Q: The target is a pyridoxamine 5'-phosphate oxidase-related FMN-binding protein from Sebaldella, and the binder is an 87-residue helical minibinder.

Target sequence: MENIINVLKNSPVIFAATVDDKNRPNNRPIALAMEDNGILFFSTSTETSLFRDLQKNPFISFTAMIDQQSWIQINAEAVFAEDMATKEMIISNNQVLKKRFQTADNRILKIFKLSGGTAKFYDRSGNAPRIVNF

Starting binder: SEMSFEEVIDKLYDAFIEAAEKNKLDDDAQDDFFQIFMNAARAVKEAEKKGASRKEMAKLFKERLEPIFDYLYENGSIDFEAFKLFE

This is the structural model for those sequences.
């Protein structure tokens, strides 16, 4: 778990893939909003395709570059965190989210966490990817 | 003359929002650029924790924000003066 957290904290670019209500893919850049006790939190807004897709199909896939020769792929299930205590914790610990949304009760702000999944670590060694279930 | 990176983040975010409104970015595009900005800010703060110099942090932040700036700058939306504040 700590290797996954470290990659997402330091990756130059992370993309998240989702599936729309017609089974077609969407993809966009995404950033880790916060990590707490091994739980990975991400943000979106009610106005995005990311939010609409996850409402219909909670499965999400990430690709995050580690460097020019290596990357991680994560397949997971997204679960929205609707409780105010979690949203308040994230807003207080993420300056950029706080700047954009001001307060945790902003109805446009949506926070989701990964409820479990599989991470695969790829490089150019020719070896099979290292697999971590979380 | 030396702003904290927290203050630089705030000023660059304000410039980003002004440019996004001027360019009339839709909700998906605004969130996409916001995520790139947030990821860049996280990477710079992680580098600071690991002892990166102010010059190294500025270079990293500029490199990670370049896609946003190149897009918004080509549309004539952003003045790079805010970006120069932490160099």
């Amino acid at each position: 778990m700590e290797n996954i957290i470290n990659v997402l904290k330091n990756s130059p670019v992370i993309f998240a893939a989702t599936v729309d209500d017609k089974n077609r893919p969407n993809n966009r850049p995404i950033a880790l909003a916060m990590e707490d006790n091994g739980i990975l939190f991400f943000s979106t807004s009610t106005e995005t395709s990311l939010f609409r897709d996850l409402q219909k199909n909670p499965f999400i896939s990430f690709t995050a570059m580690i460097d020019q020769q290596s990357w991680i792929q994560i397949n997971a299930e997204a679960v929205f965190a609707e409780d105010m205590a979690t949203k308040e914790m994230i807003i207080s610990n993420n300056q950029v989210l706080k700047k954009r949304f001001q307060t945790a009760d902003n109805r446009i702000l949506k926070i989701f966490k990964l409820s479990g999944g599989t991470a695969k670590f790829y490089d150019r060694s020719g070896n099979a990817p290292r697999i971590v279930n979380f | 003359s030396e702003m904290s990176f927290e203050e630089v983040i705030d000023k660059l975010y304000d410039a980003f929002i002004e440019a996004a409104e001027k360019n009339k970015l839709d909700d998906d595009a605004q969130d996409d650029f916001f995520q790139i900005f947030m990821n860049a800010a996280r990477a710079v703060k992680e580098a600071e924790k690991k002892g990166a110099s102010r010059k190294e942090m500025a270079k990293l932040f500029k490199e990670r924000l370049e896609p946003i700036f190149d897009y918004l700058y080509e549309n004539g939306s952003i003045d790079f003066e805010a970006f120069k504040l932490f160099e």

Where do they meet?

A: Binder helix 2 crosses the target's P29 to L32 stretch and its hydrophobic V96 and L97. Helix 1 meets the target's Q95, K99 and R100, and helix 3 reaches its P12. All structures and outcomes here are computed, not measured.

Q: Edited positions are the binder's, their contact partners are the target's, and the template is the best design so far. The first mutant has E to T at position 6 (helix 1, on Q95), M to F at 38 (helix 2, on A31, V96 and L97), R to Y at 42 (helix 2, on K9 and L32) and R to K at 64 (helix 3, on P12). What is the predicted effect on binding?

A: Decline. The phenylalanine touches more of the target, but the tyrosine loses arginine's hydrogen bond to the L32 backbone. Two new rings may fit poorly here.

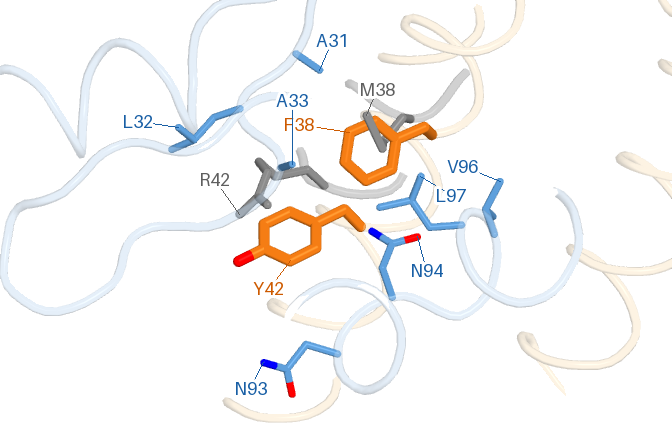
M to F at 38 and R to Y at 42 near target A31, L32 and V96, with old side chains gray, new ones orange and target residues blue. These views use one predicted model apiece and draw its polar contacts as dashes; the discussion ignores those that don't recur across predictions.

Q: Next come E to Y at position 6, F to K at 34 (helix 2), R to Y at 42 and R to L at 64. The originals touch Q95; V96, L97 and R100; K9 and L32; and P12, respectively. How does predicted recognition change?

A: It worsens greatly. The lysine gives up V96 and L97 and puts positive charge beside R100, probably causing repulsion. The L32 hydrogen bond goes too.

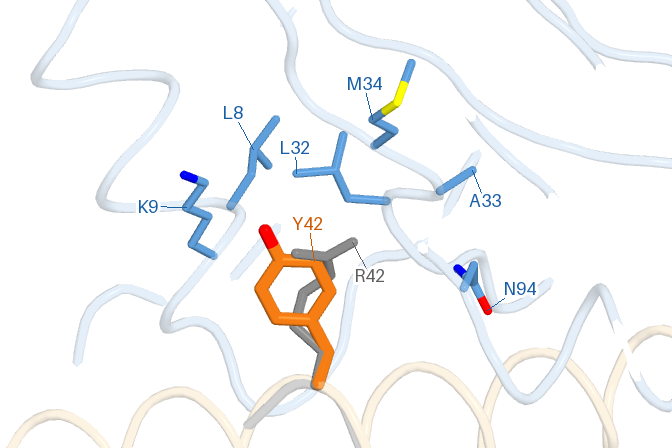
R to Y at 42 near target K9 and L32.

Q: The binder's Q35 hydrogen-bonds to the backbone of A31 and S43, and its K50 to N10. What's the verdict on Q to W at position 35 and K to H at 50, with F to Q at 34 and R to F at 42?

A: Unfavourable, with far weaker predicted binding. Tryptophan still packs on P29 and I30 but makes neither backbone bond, a likely cost. The histidine has no lasting contact.

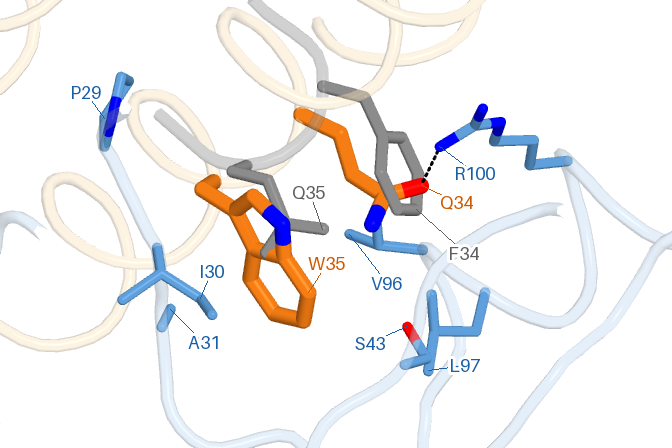
Q to W at 35 and F to Q at 34 near target A31, S43 and R100.

Q: Consider E to D at position 6, Y to F at 13 (helix 1, on K99 and R100), D to S at 31 (helix 2, salt-bridged to R100) and F to Q at 34. True or false: these favor predicted binding.

A: False; it is about unchanged. The salt bridge and close packing at 34 go, but phenylalanine adds V96 and the binder's I17 and Q30 reach R100, perhaps compensating.

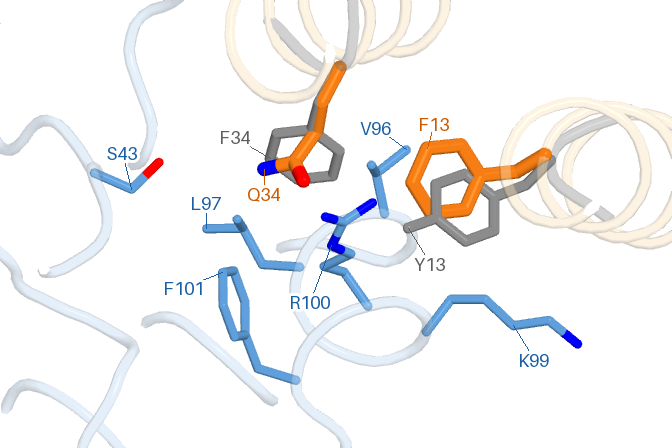
F to Q at 34 and Y to F at 13 near target V96, K99 and R100.

Q: Say whether F to L at position 34, Q to L at 35 and F to Y at 37 (helix 2, on V96) raise predicted binding.

A: They don't; they lower it sharply. Leucine at 35 has no polar group for the backbone bonds, a plausible cause. The binder's D31 also loses its salt bridge, while tyrosine stays on V96.

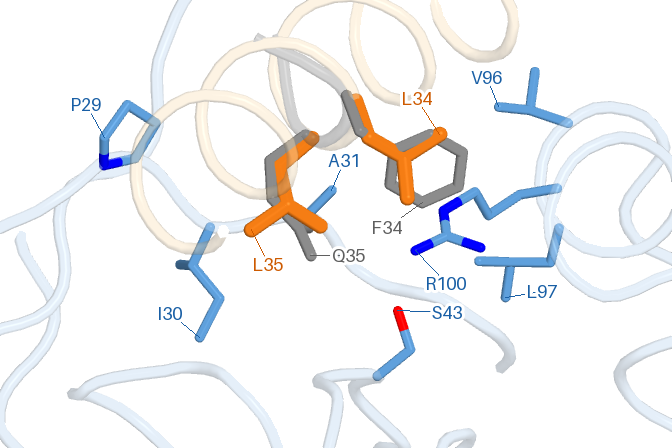
Q to L at 35 and F to L at 34 near target I30, A31 and V96.

Q: Does predicted affinity improve with D to W at position 10 (helix 1, hydrogen-bonded to Q95), D to S at 32 (helix 2, on P29) and Q to E at 35?

A: No, it drops steeply. Glutamate keeps the A31 bond but loses the S43 one, possibly because it lacks glutamine's hydrogen-bond donor. Tryptophan packs on Q95 and K99, but binder positions 6 and 9 leave Q95.

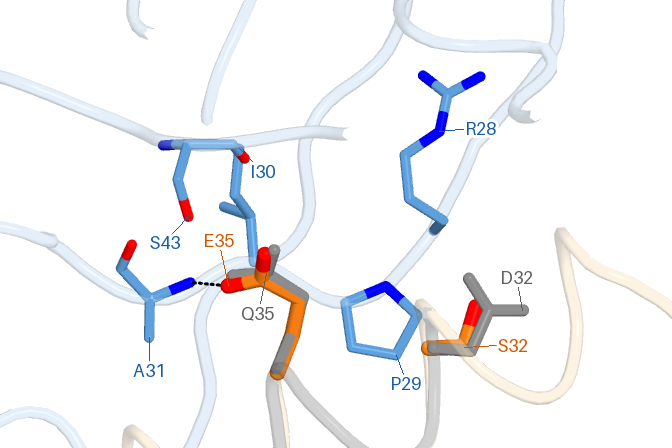
Q to E at 35 and D to S at 32 near target P29, A31 and S43.

Q: Take E to Q at position 6 and I to Q at 9, both on Q95, N to H at 39 (helix 2, bonded to the S11 and P12 backbone) and R to K at 42. A verdict on the predicted effect?

A: None. Histidine keeps the S11 bond and adds packing on I14, which may offset looser contact with Q95 and the lost L32 bond.

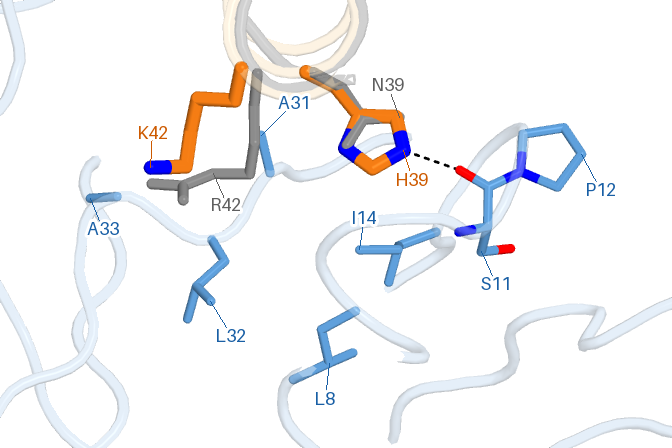
N to H at 39 and R to K at 42 near target S11, I14 and L32.

Q: How is predicted recognition altered by D to L at position 31 and F to Y at 34, both touching R100, with E to T at 46 (helix 2, on K9)?

A: It gets much worse. Tyrosine keeps its packing and adds a bond to S43, but leucine cannot pair with R100 and threonine leaves K9. Serine at 31 is tolerated without that salt bridge, so the contacts don't fully explain this.

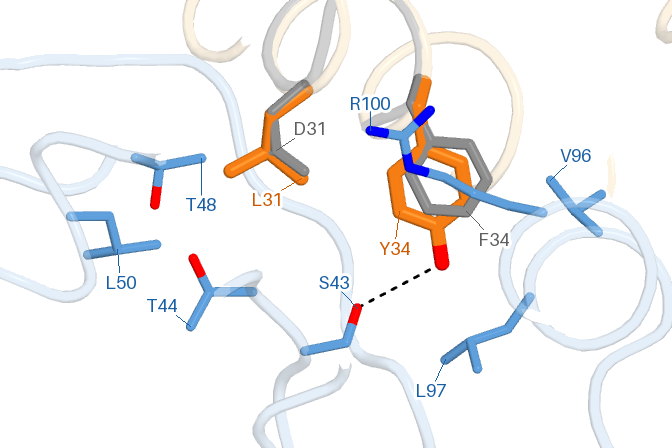
F to Y at 34 and D to L at 31 near target S43, T48 and R100.

Q: What's the verdict on E to S at position 6, F to I at 34, N to H at 39 and E to D at 46? The originals touch Q95, the V96 patch, the S11 loop and K9, respectively.

A: Favourable: predicted binding improves, and this becomes the template. Serine adds a hydrogen bond to Q95 and histidine gains I14, although isoleucine packs only on R100 and aspartate grazes K9. The gains plausibly outweigh the losses, but no single edit can be credited.

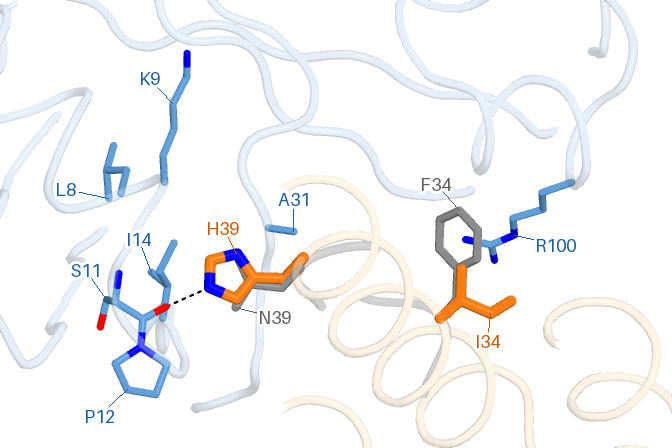
N to H at 39 and F to I at 34 near target S11, I14 and R100.

Q: In this template's helix 2, D28 bonds to the target's S49, D28 and D32 pair with its R28, and D31 with its R100. True or false: D to S at position 28, D to R at 31, D to Q at 32 and F to W at 37 favor predicted binding.

A: False; they strongly disfavor it, and no reliable pose emerges. Removing three acids and adding an arginine probably clashes with this positively charged surface.

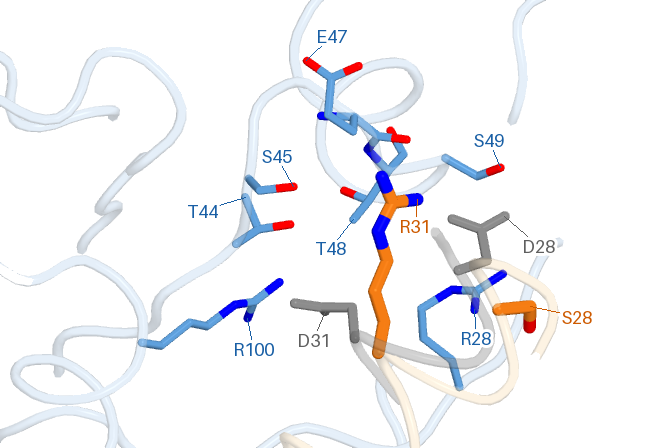
D to S at 28 and D to R at 31, overlaid on the template's pose near target R28, S49 and R100.

Q: Say whether predicted binding rises with D to M at position 14 (helix 1, salt-bridged to K99), D to Q at 28, M to I at 38 and R to H at 64 (now bonded to the N10 and S11 backbone).

A: It doesn't; it falls. Isoleucine keeps the hydrophobic contacts, but the salt bridges to K99 and R28 vanish, as do the backbone bonds from 64. Those polar losses are the likelier cause.

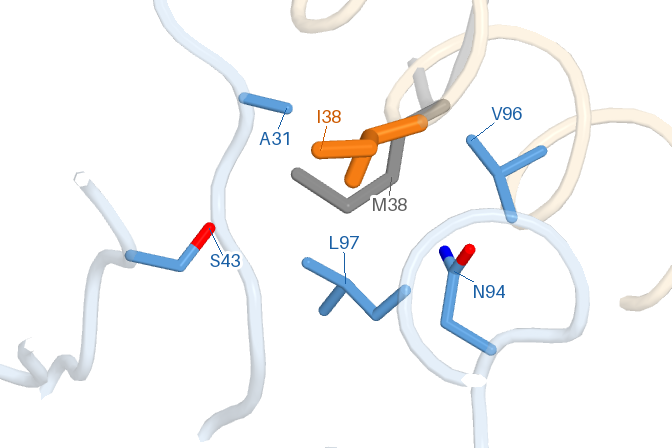
M to I at 38 near target A31, V96 and L97.

Q: Does predicted affinity improve with I to D at position 34, F to Y at 37, H to I at 39 and R to W at 42? These currently touch R100, V96, the S11 loop, and K9 and L32.

A: No, it drops. Aspartate gains a salt bridge to R100 and tryptophan keeps the L32 bond, but isoleucine loses S11 and I14. That loop may need a polar partner.

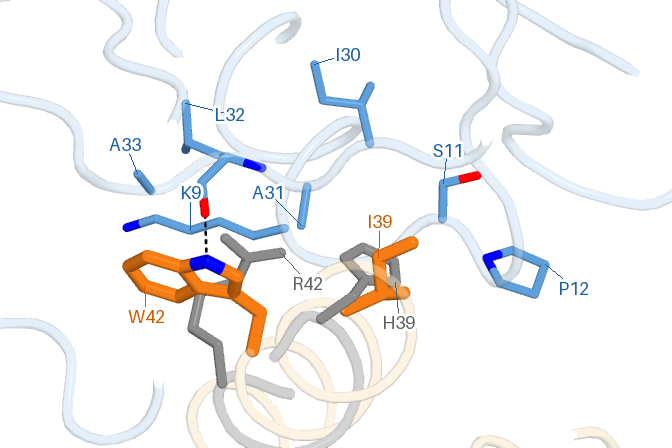
H to I at 39 and R to W at 42 near target S11, A31 and L32.

Q: Now D to N at position 32, I to L at 36 (helix 2, on P29), M to V at 38 and R to S at 42. The predicted effect?

A: None. Valine still covers A31, V96 and L97, so a short side chain seems sufficient. The R28 salt bridges and L32 bond go, perhaps offset by the binder's D46 pairing with K9.

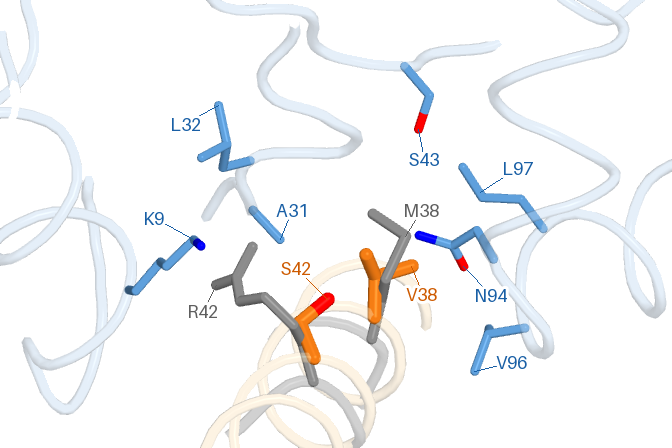
M to V at 38 and R to S at 42 near target A31, L32 and V96.

Q: What do D to N at position 32, I to K at 34 and F to W at 37, on R28, R100 and V96 respectively, do to predicted recognition?

A: It worsens greatly. Lysine again sits beside R100, and binder positions 6 and 9 lose Q95. Asparagine at 32 is tolerated in the previous mutant, so repulsion or tryptophan's bulk is more suspect.

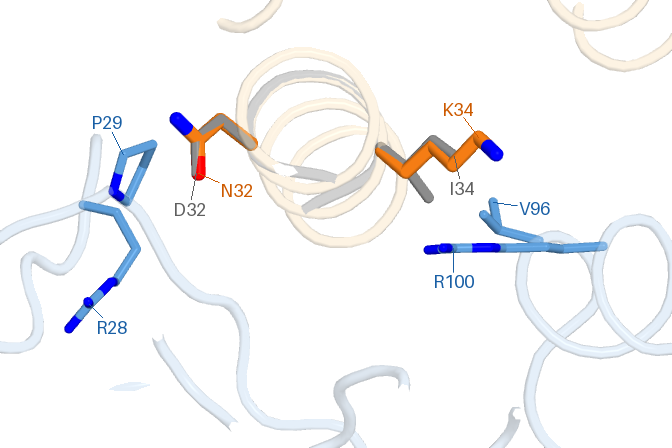
D to N at 32 and I to K at 34 near target R28, P29 and R100.

Q: What's the verdict on D to S at position 32, M to V at 38, R to S at 42 and F to D at 80, a loop position with no stable target contact?

A: Neutral. Predicted binding is about unchanged. Position 80 stays out of contact, and the binder's V38 and K45 make backbone bonds with N94 and N93, possibly balancing the lost R28 salt bridges.

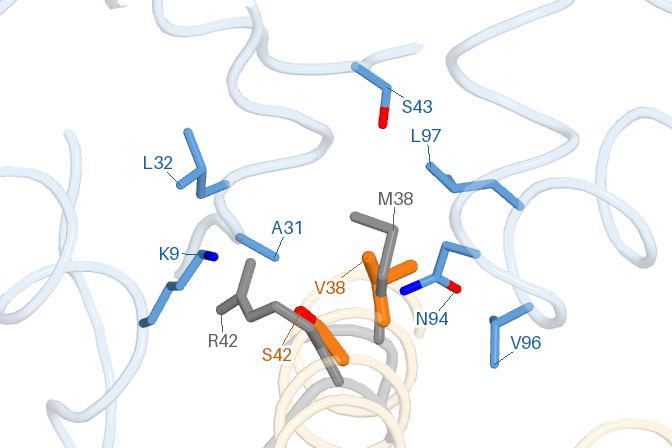
M to V at 38 and R to S at 42 near target L32, N94 and V96.

Q: The binder's D27, in helix 2, lies against the like-charged E47. True or false: D to P at position 27, with M to V at 38 and R to S at 42, favors predicted binding.

A: False; it is essentially unaffected. Proline packs on E47 without the charge clash and serine bonds to N94, yet no net gain appears. The clash may cost little.

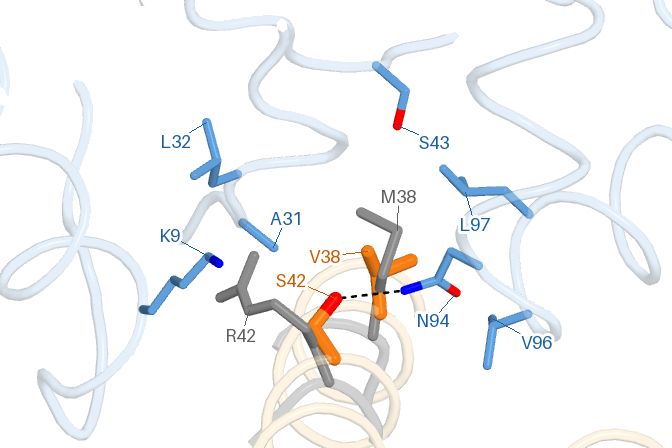
M to V at 38 and R to S at 42 near target A31, N94 and L97.

Q: Say whether M to V at position 38, R to S at 42 and R to Y at 64, where arginine touches N10, S11 and P12, raise predicted binding.

A: They do, and this becomes the template. Tyrosine packs on P12 and hydrogen-bonds to the K9 and N10 backbone, while the binder's D10 gains a salt bridge to K99. The other two edits occur in three neutral mutants, so tyrosine is the likeliest contributor, though it is never tested alone.

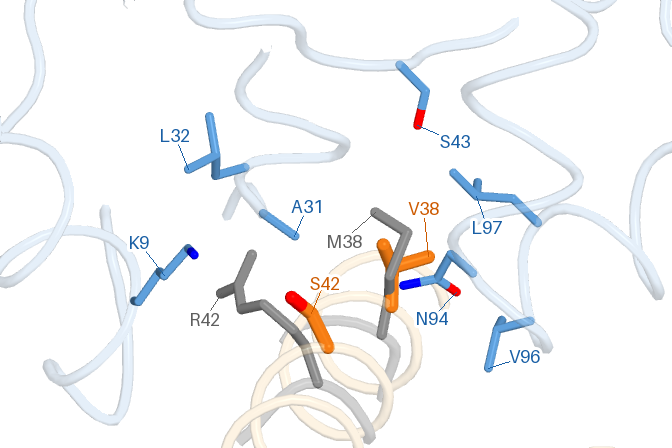
M to V at 38 and R to S at 42 near target K9, A31 and N94.

Q: Does predicted affinity improve with I to E at position 9 (on Q95), Y to L at 13 (on V96 and K99), D to S at 31 (paired with R100) and D to L at 32 (on P29)?

A: No, it drops steeply, and the binder has no dependable pose. Serine at 31 is tolerated earlier, so perhaps losing the ring at 13 and another acid as well is too much.

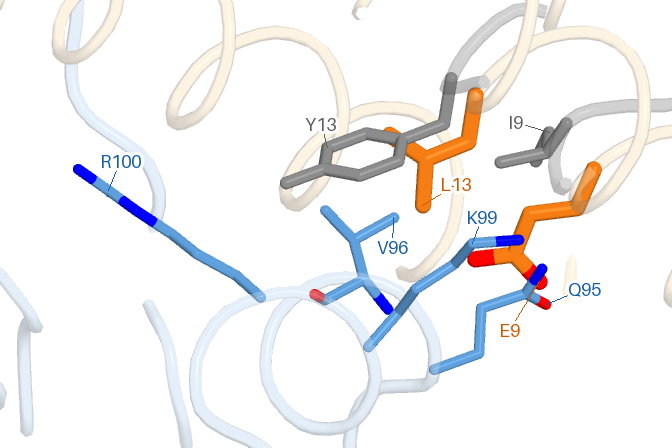
Y to L at 13 and I to E at 9, overlaid on the template's pose near target Q95, V96 and K99.

Q: Which design is best overall?

A: The current template, which has a confidently modelled interface and is predicted to bind better than the start. It carries S6, I34, V38, H39, S42, D46 and Y64.

Final binder: SEMSFSEVIDKLYDAFIEAAEKNKLDDDAQDDFIQIFVHAASAVKDAEKKGASRKEMAKLFKEYLEPIFDYLYENGSIDFEAFKLFE

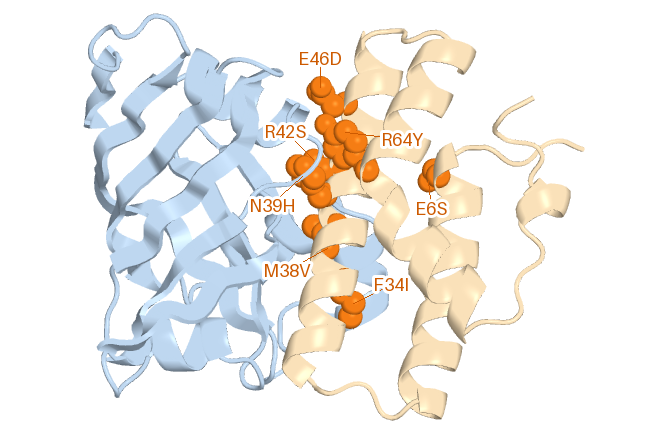
The final complex, target pale blue and binder pale orange, with side chains that differ from the start as orange spheres.

Q: What does this target want from a binder?

A: The predictions favor polar side chains that reach the target's backbone: glutamine at 35 for A31 and S43, histidine or asparagine at 39 for S11, and tyrosine at 64 for K9 and N10. Around V96 they favor a ring at 13, phenylalanine at 37 and valine or methionine at 38. Serine at 6 suits Q95, isoleucine at 34 suits R100, and acids at 10, 14, 28 and 31 suit K99, S49 and R100. Position 42 can be small.

They disfavor replacing the glutamine at 35, placing positive charge near R100, removing several acids at once, enlarging the ring at 37 and putting a ring at 42. Every mutant combines edits, so these preferences remain inferences.